Interviewer: The target is copper resistance protein CopC from Ponticaulis: MTFSLWIQDLDYNNVVDQPVESASPAISLLNEYDWPPHLQKFEASGGIQGEACPPVLGVTDQKTESWITLLPKTDGSYHISWNMISDGGANAATGDRQGVGHADAEFAIRCFMARDTDWLREHI

The starting nanobody, numbered sequentially along its chain, is: QVQLQESGGGSVQAGGSLKLSCAASGRSIKNSILGWFRQAPGQDREFVATILSGININYADSVKGRFTISRDNAKNTGYLQMNSLKPEDTAVYYCAAIPLYLAGSRDEFAYWGQGTQVTVSS

The predicted pose of the binder on its target:
Amino acid sequence: MTFSLWIQDLDYNNVVDQPVESASPAISLLNEYDWPPHLQKFEASGGIQGEACPPVLGVTDQKTESWITLLPKTDGSYHISWNMISDGGANAATGDRQGVGHADAEFAIRCFMARDTDWLREHI
Amino acid sequence: QVQLQESGGGSVQAGGSLKLSCAASGRSIKNSILGWFRQAPGQDREFVATILSGININYADSVKGRFTISRDNAKNTGYLQMNSLKPEDTAVYYCAAIPLYLAGSRDEFAYWGQGTQVTVSS
């Protein structure tokens, strides 16, 4: 099973776009990417009220088109948005939550890639 | 600033076909859901179709079997093929997009085109 791990920046281009098979590379990228300068540029361009894309980490399941996105905030929290789609689209589930802590953000990536919608529905 | 531009609208007799295009400029739509909506005079805007990146497609019941949504990410463009058109399909058709980071709520699409008129005469 192949996922796409990506980071989209202020001009809507993917500055990272790579295949991954597990959560570990996605969590490593979340932790190691140099978010602060990109967040500063985003805020300087008008932030969420502007027209620029916020810096966003995403994981997309290439088979089902399920996805999760994580938008880091300057206060250390995350805006997380997700959609879990079964083969054939019959059992789609979705979520969106502001103010998610870092440990929960890492766990959300693990749950998404393991297709564990129960935790995601409960917490995100 | 408008980032989506519809084209391909016009007048056609009932039973005819039209193909609408939605060109995105100045931004990539790769990590976005695309949709088509329509609004007839005096009516609320109604859902027509959505497409994720190419596999997950949804249609309004009123257009199933007659309309086909598609996208070409390399051309940054979406399409709506409309066959077996009826007078009740007459409306302004709008292309819309929502980036995935907003789409978990599914409240509303974030970016809209200006619309293209489709008129179906009997």

Designer: Every structure and binding outcome here is computed, not measured.

Interviewer: The first mutant is S28K/N56W/S105Q. Binder Ser28 grazes target Tyr12 and Asn13, and Ser105 meets target Asp96. Asn56, in CDR2, hydrogen-bonds to target Thr64 and Glu65 and touches Ile85. Keep it or drop it?

Designer: Drop it; predicted binding suffers badly, and no reliable complex emerges. Tryptophan may be too bulky for Asn56's polar niche, but the substitutions can't be judged separately.

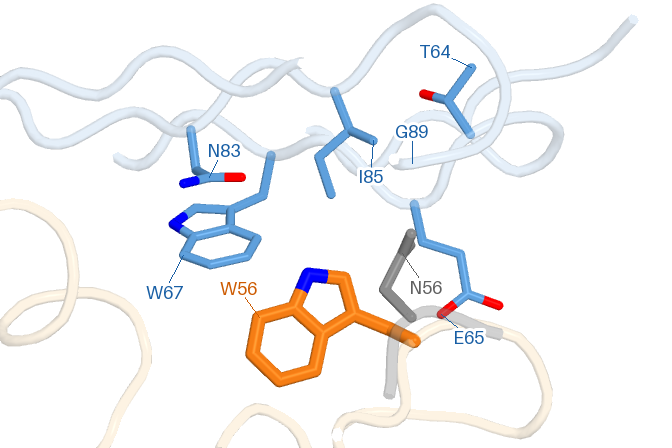
N56W near target Thr64, Glu65 and Ile85, with the old side chain gray, the new one orange and target residues blue. In every panel, a dashed line is a polar contact in that particular model; some don't hold up in repeat predictions, and the text doesn't count them.

Interviewer: In R27K/Y101W/L102E, binder Arg27 starts against target Tyr12, Tyr101 against target Pro54, Val56 and Thr69, and Leu102 just within reach of target Ser81 and Asp96. Would skipping it mean missing a better binder?

Designer: No, modelled binding declines sharply, leaving no trustworthy pose. The larger ring could crowd its pocket, or the glutamate could repel target Asp96.

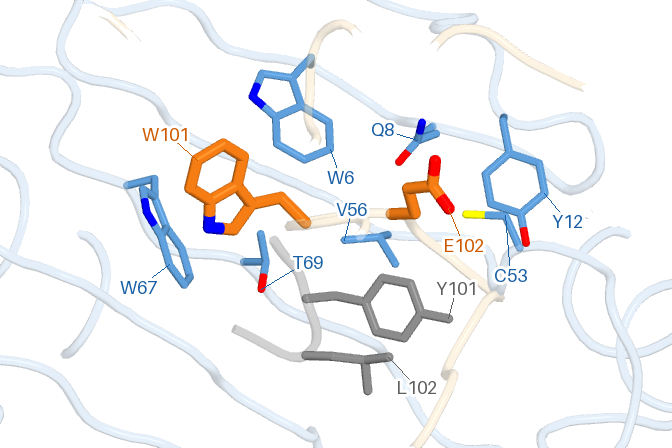
Y101W/L102E laid onto the template's pose, near target Val56, Trp67 and Thr69.

Interviewer: Binder Leu100, in CDR3, rests on target Trp67, and its backbone hydrogen-bonds to target Ser81. Would you expect L100E to loosen the hold?

Designer: Yes, the predicted hold loosens greatly, with no convincing placement. Burying a charge against tryptophan probably costs too much, since the carboxylate must give up its surrounding water.

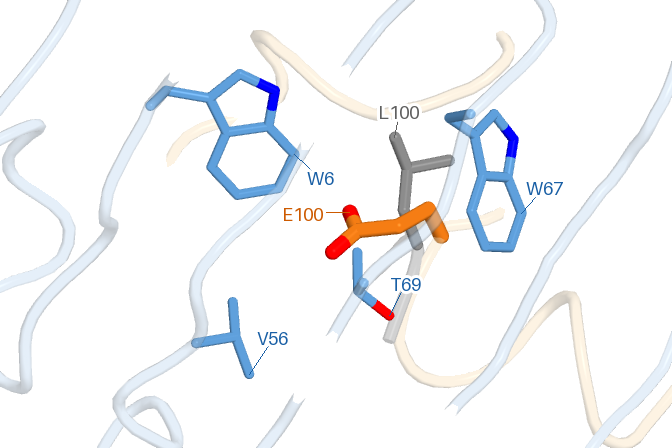
L100E near target Trp6, Val56, Trp67 and Thr69.

Interviewer: Binder Ile55 meets target Glu65 through a backbone hydrogen bond and close packing. What happens if I introduce I55Y?

Designer: Predicted binding decreases. Tyrosine preserves those contacts, but neighbouring Asn56 loses its side-chain hydrogen bonds to target Glu65 and the Thr64 backbone, and leans on Glu65 instead. The ring may nudge the loop out of position.

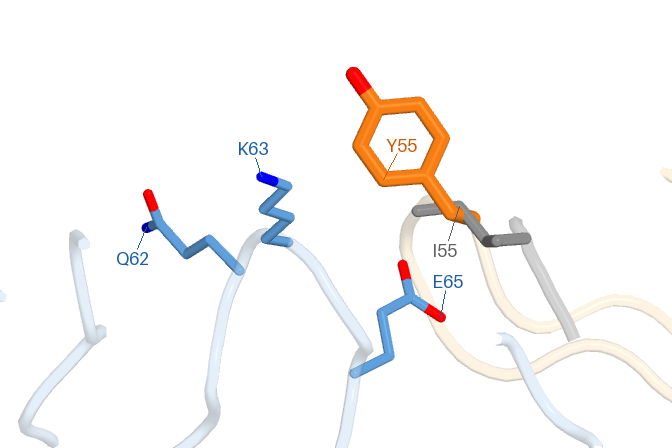
I55Y near target Gln62, Lys63 and Glu65.

Interviewer: Binder Arg27 touches target Tyr12, Tyr111 hydrogen-bonds to it, and Leu100 engages target Trp67 and Ser81. Does R27N/L100F/Y111N reduce the hold?

Designer: Yes, the computed hold is greatly reduced. Asn27 still reaches Tyr12, and binder Asn31 gains a bond to target Gln8. However, Asn111 has no lasting contact, and Phe100 keeps Trp67 but loses the Ser81 bond. Either loss could matter.

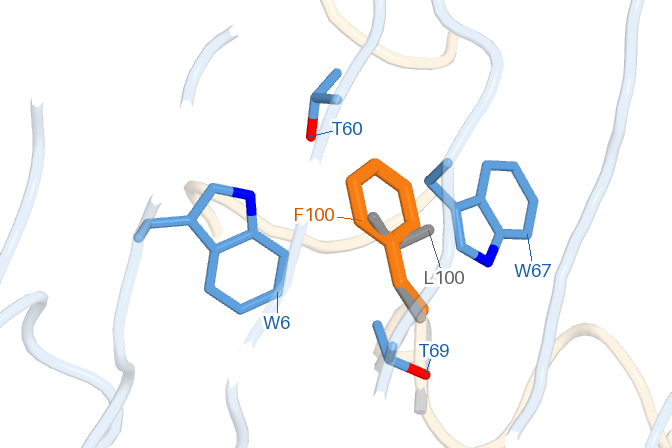
L100F near target Trp6, Thr60, Trp67 and Thr69.

Interviewer: Next is S53G/A103T/G104Y. Binder Ser53 bonds to target Glu65 through backbone and side chain, Ala103 touches target Trp67, and the Gly104 backbone bonds to target Ser81 and Thr94. Keep or drop?

Designer: Either way; predicted binding hardly shifts. Gly53 retains the backbone bond, Thr103 stays on Trp67, and binder Leu52 joins it there. Tyr104 trades its backbone bonds for contact with target Asp96. Gains and losses may cancel.

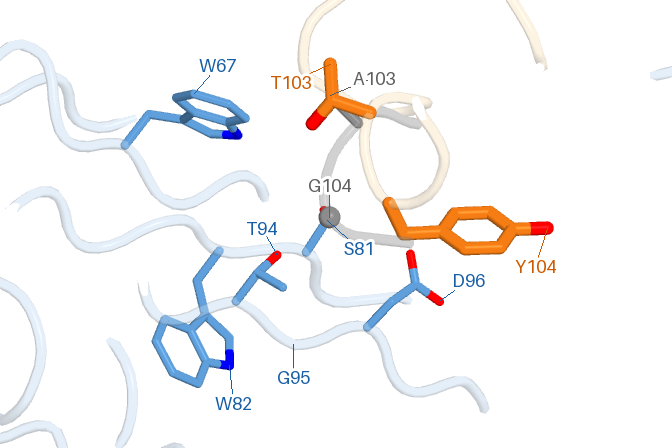
A103T/G104Y near target Trp67, Ser81, Thr94 and Asp96.

Interviewer: L100Y replaces the binder leucine that engages target Trp67 and Ser81. Would I miss a better binder by leaving it out?

Designer: No, it is predicted to bind about the same, so the template stands. Tyrosine keeps both the packing and the backbone bond, apparently covering Trp67 about as well as leucine does.

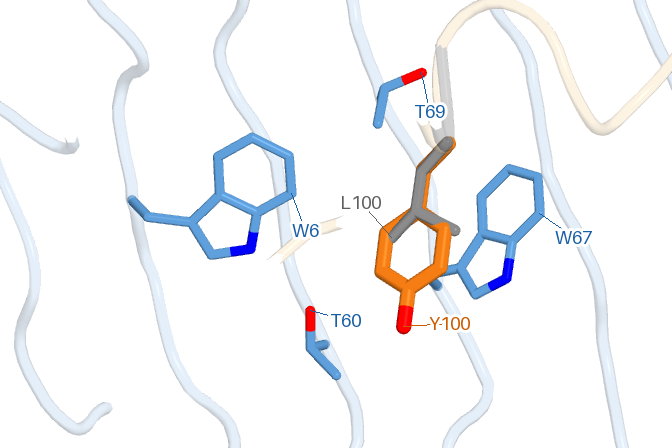
L100Y near target Trp6, Thr60, Trp67 and Thr69.

Interviewer: Consider S28R/L100Y/R106Y. Binder Ser28 skims target Tyr12 and Asn13, Leu100 sits on target Trp67, and Arg106 brushes target Asn83 and Thr94. Would the hold loosen?

Designer: No, the predicted hold tightens, and this becomes the template. Arg28 lies against Tyr12 and Asn13, while Tyr106 makes no stable contact. Tyr100 adds a backbone bond to Trp67, which binder Ile33 and Leu52 now touch too. Arginine's reach may help, but as L100Y alone was neutral, the gain could come from either other substitution or the combination.

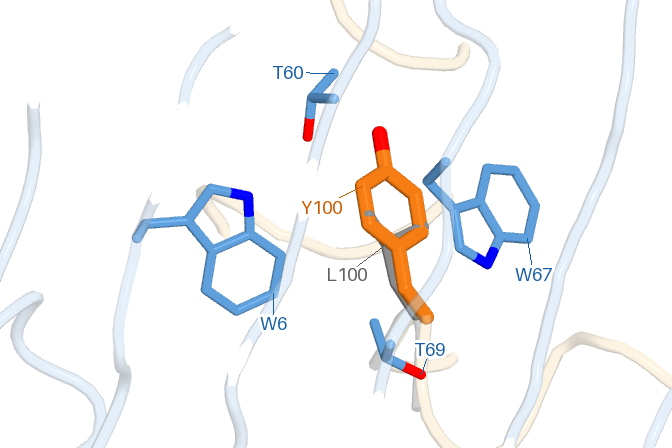
L100Y in this mutant, near target Trp6, Thr60, Trp67 and Thr69.

Interviewer: Binder Gly54 offers a backbone hydrogen bond to target Glu65. What does G54S do to binding?

Designer: Modelled binding decreases steeply. Serine adds a bond to Glu65, and binder Ser53 and Ile55 gain packing, but Leu52 leaves Glu65, and both Leu52 and Ile33 leave target Trp67. This turn may need a backbone shape that glycine adopts most easily.

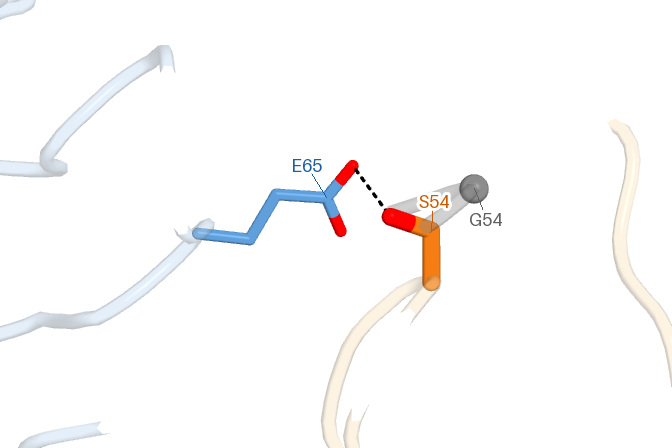
G54S beside target Glu65.

Interviewer: Binder Gly54 and Ile55 both bond to target Glu65 through their backbones, and Tyr100 engages target Trp67 and Ser81. Does G54E/I55R/Y100L weaken the hold?

Designer: Yes, the predicted hold weakens. Both backbone bonds to Glu65 disappear, though Arg55 still touches it. Leu100 contacts target Trp6 and Trp67 but loses its bond to the latter, and binder Ile33 and Leu52 pull away. Glu54 may distort the turn or repel Glu65, though it isn't tested alone.

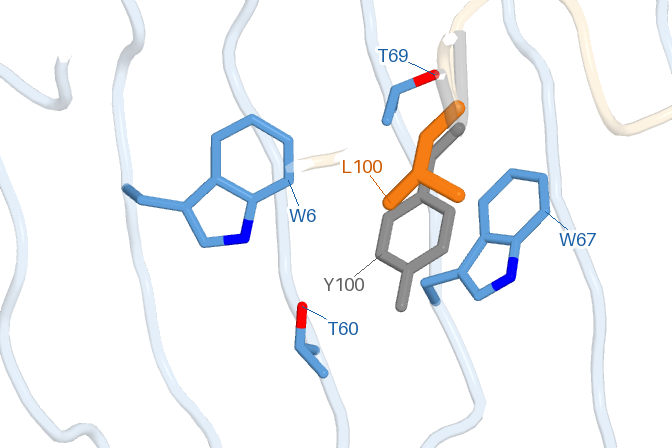
Y100L near target Trp6, Thr60, Trp67 and Thr69.

Interviewer: Binder Tyr100 lies on target Trp67, with backbone bonds to it and Ser81. Would you keep Y100M?

Designer: Drop it; predicted binding suffers. Methionine retains the packing and the Ser81 bond, but the Trp67 bond goes, and binder Ser105 leaves target Asp96. A flexible side chain may brace CDR3 less well.

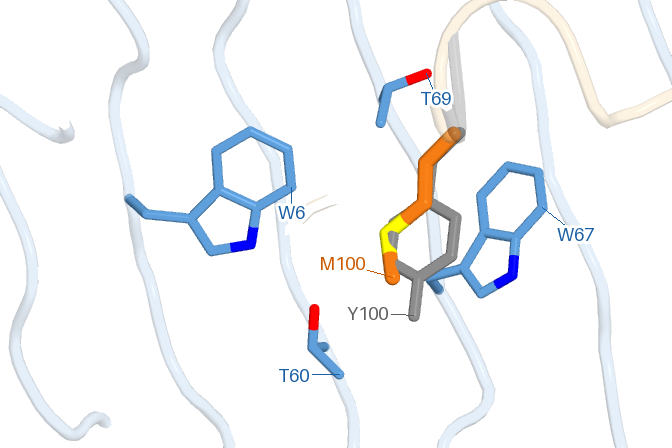
Y100M near target Trp6, Thr60, Trp67 and Thr69.

Interviewer: Binder Ser53 bonds to target Glu65 with both hydroxyl and backbone. If I skip S53G alone, do I miss a better binder?

Designer: Yes, keep it; it is predicted to bind better and becomes the template. The contacts don't explain why: the hydroxyl bond goes, as do Tyr100's bond to target Trp67 and the packing there by binder Ile33 and Leu52. Perhaps glycine relaxes the turn while preserving its backbone bond.

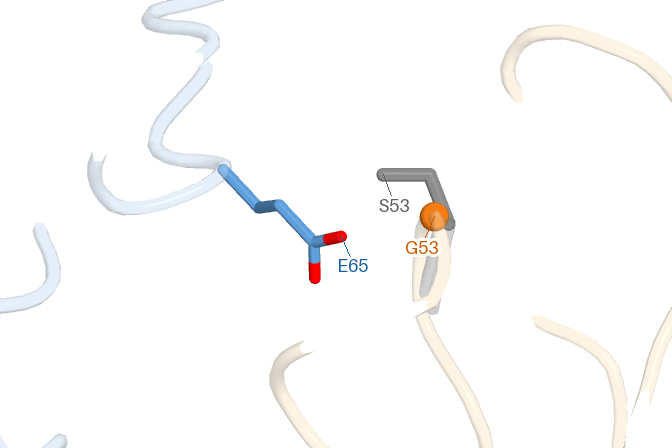
S53G beside target Glu65.

Interviewer: Binder Leu52 touches target Glu65, Tyr100 engages target Trp67 and Ser81, and Ser105 meets target Asp96. Would L52I/Y100W/S105F loosen the hold?

Designer: Yes, considerably, in the prediction. Ile52 shifts to Trp67, and Phe105 finds no steady partner. Trp100 spreads across target Trp6, Thr60 and Trp67, but both it and binder Gly104 lose their bonds to Ser81. The added bulk may displace CDR3, though no single substitution can be blamed.

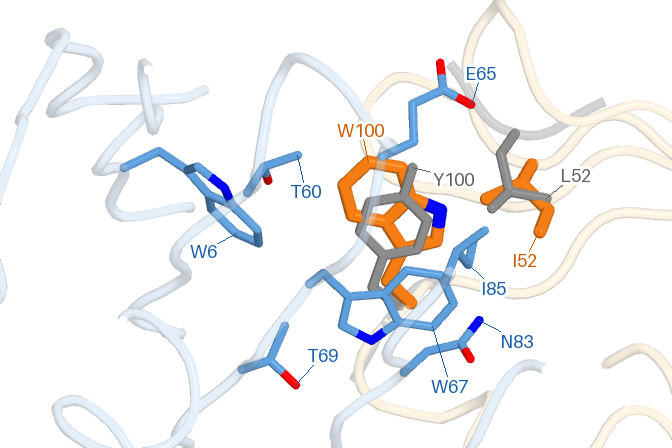
L52I/Y100W near target Trp6, Thr60, Glu65 and Trp67.

Interviewer: Binder Lys30, in CDR1, forms a salt bridge with target Asp17 and a backbone bond to target Gln8. What happens with K30S?

Designer: Predicted binding stays about the same, and the template keeps lysine. Ser30 loses both contacts and binder Arg28 leaves target Asn13, while Tyr101 picks up target Leu71. The salt bridge may contribute little, as is common where water competes for the charges.

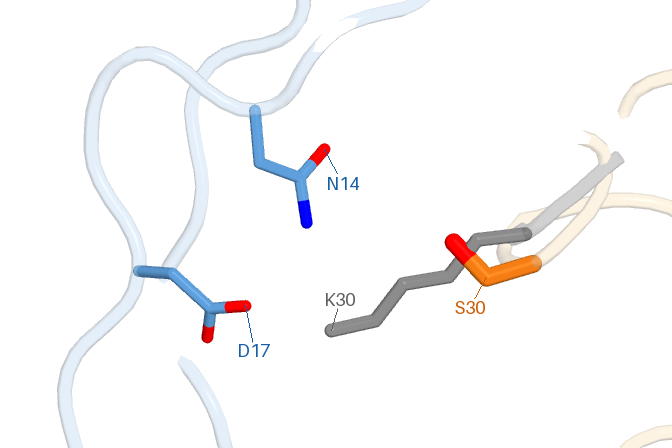
K30S near target Asn14 and Asp17.

Interviewer: Binder Gly54, Ile55 and Asn56 all hydrogen-bond to target Glu65, and Asn56 also reaches target Thr64 and Ile85. Does G54D/I55G/N56S reduce the hold?

Designer: Yes, the modelled hold falls drastically, with no dependable complex. Aspartate puts negative charge near Glu65, glycine removes a packing side chain, and serine has less reach than asparagine. Any of these could undo the loop's grip.

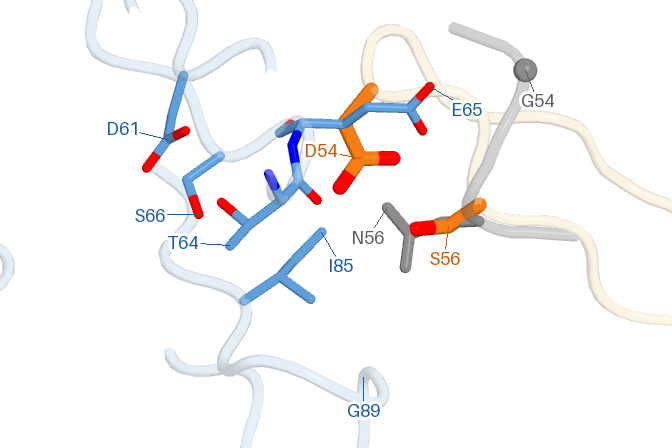
G54D/N56S laid onto the template's pose, near target Thr64, Glu65 and Ile85.

Interviewer: Binder Pro99, in CDR3, rests against target Tyr12. Keep P99V or drop it?

Designer: Drop it; predicted binding suffers severely, and no credible pose remains. Valine is also nonpolar, so the likelier loss is proline's ring, which restricts the backbone and may position residues 100 and 101.

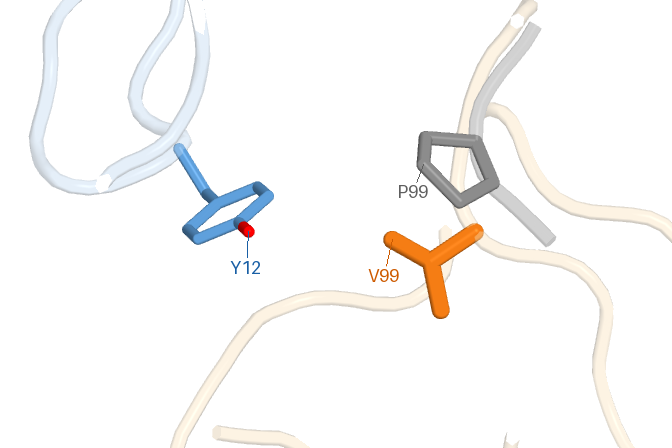
P99V beside target Tyr12.

Interviewer: Binder Asn31 touches target Trp6 and bonds to Asn14, Asn56 bonds to target Thr64 and Glu65, and Tyr101 covers target Pro54 and Val56. Would omitting N31K/N56L/Y101H mean missing a better binder?

Designer: No, computed binding declines sharply, without a reliable arrangement. Leucine lacks asparagine's hydrogen-bonding amide, lysine may not fit Asn31's place, and histidine offers less nonpolar surface. Their effects can't be separated.

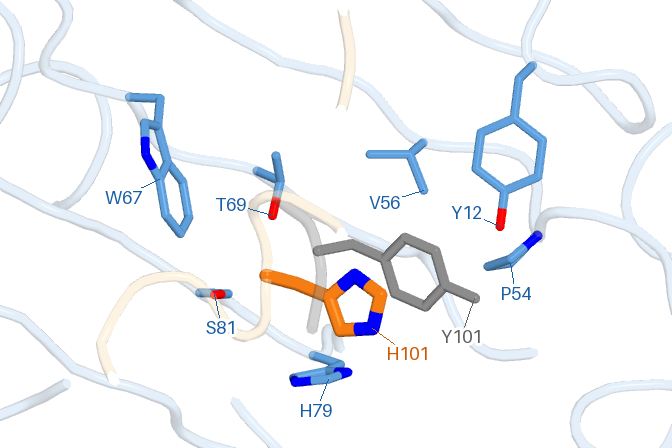
Y101H laid onto the template's pose, near target Pro54, Val56 and Trp67.

Interviewer: Which design comes out best?

Designer: The template carrying S28R/S53G/L100Y/R106Y, predicted to bind better than the start through a confidently modelled interface: QVQLQESGGGSVQAGGSLKLSCAASGRRIKNSILGWFRQAPGQDREFVATILGGININYADSVKGRFTISRDNAKNTGYLQMNSLKPEDTAVYYCAAIPYYLAGSYDEFAYWGQGTQVTVSS

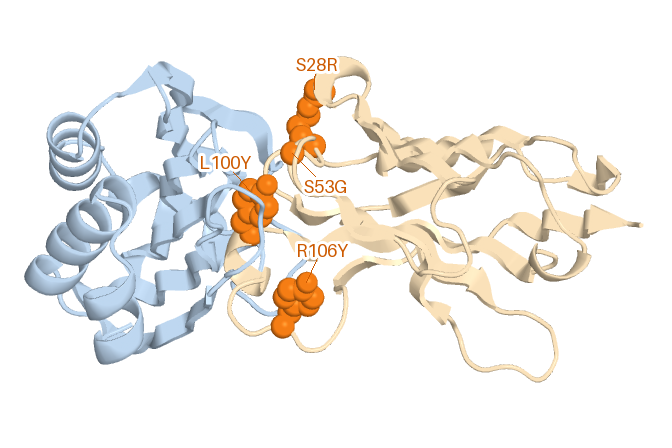
The final complex, with the target pale blue, the binder pale orange and side chains that differ from the start as orange spheres.

Interviewer: What does this target want from a binder?

Designer: The predictions favor a compact CDR2 turn presenting its backbone to target Glu65, with glycines at binder positions 53 and 54 and isoleucine rather than tyrosine at 55. Asn56 looks worth preserving, although it only changes alongside other residues.

In CDR3 they favor Pro99 against target Tyr12, then an uncharged residue covering target Trp67 while its backbone bonds to Ser81. Tyrosine suits position 100, and leucine matches it in the starting design. Tyr101 on target Pro54 and Val56, and Asn31, Tyr111 and the arginines at 27 and 28 around target Tyr12 to Asn14, complete the main contacts, though their individual worth is untested. Binder Lys30's salt bridge appears dispensable.

The predictions argue against glutamate or methionine at binder position 100, a side chain at 54, and valine at 99. They also warn against valuing an added hydrogen bond when it comes at the expense of a loop's fit.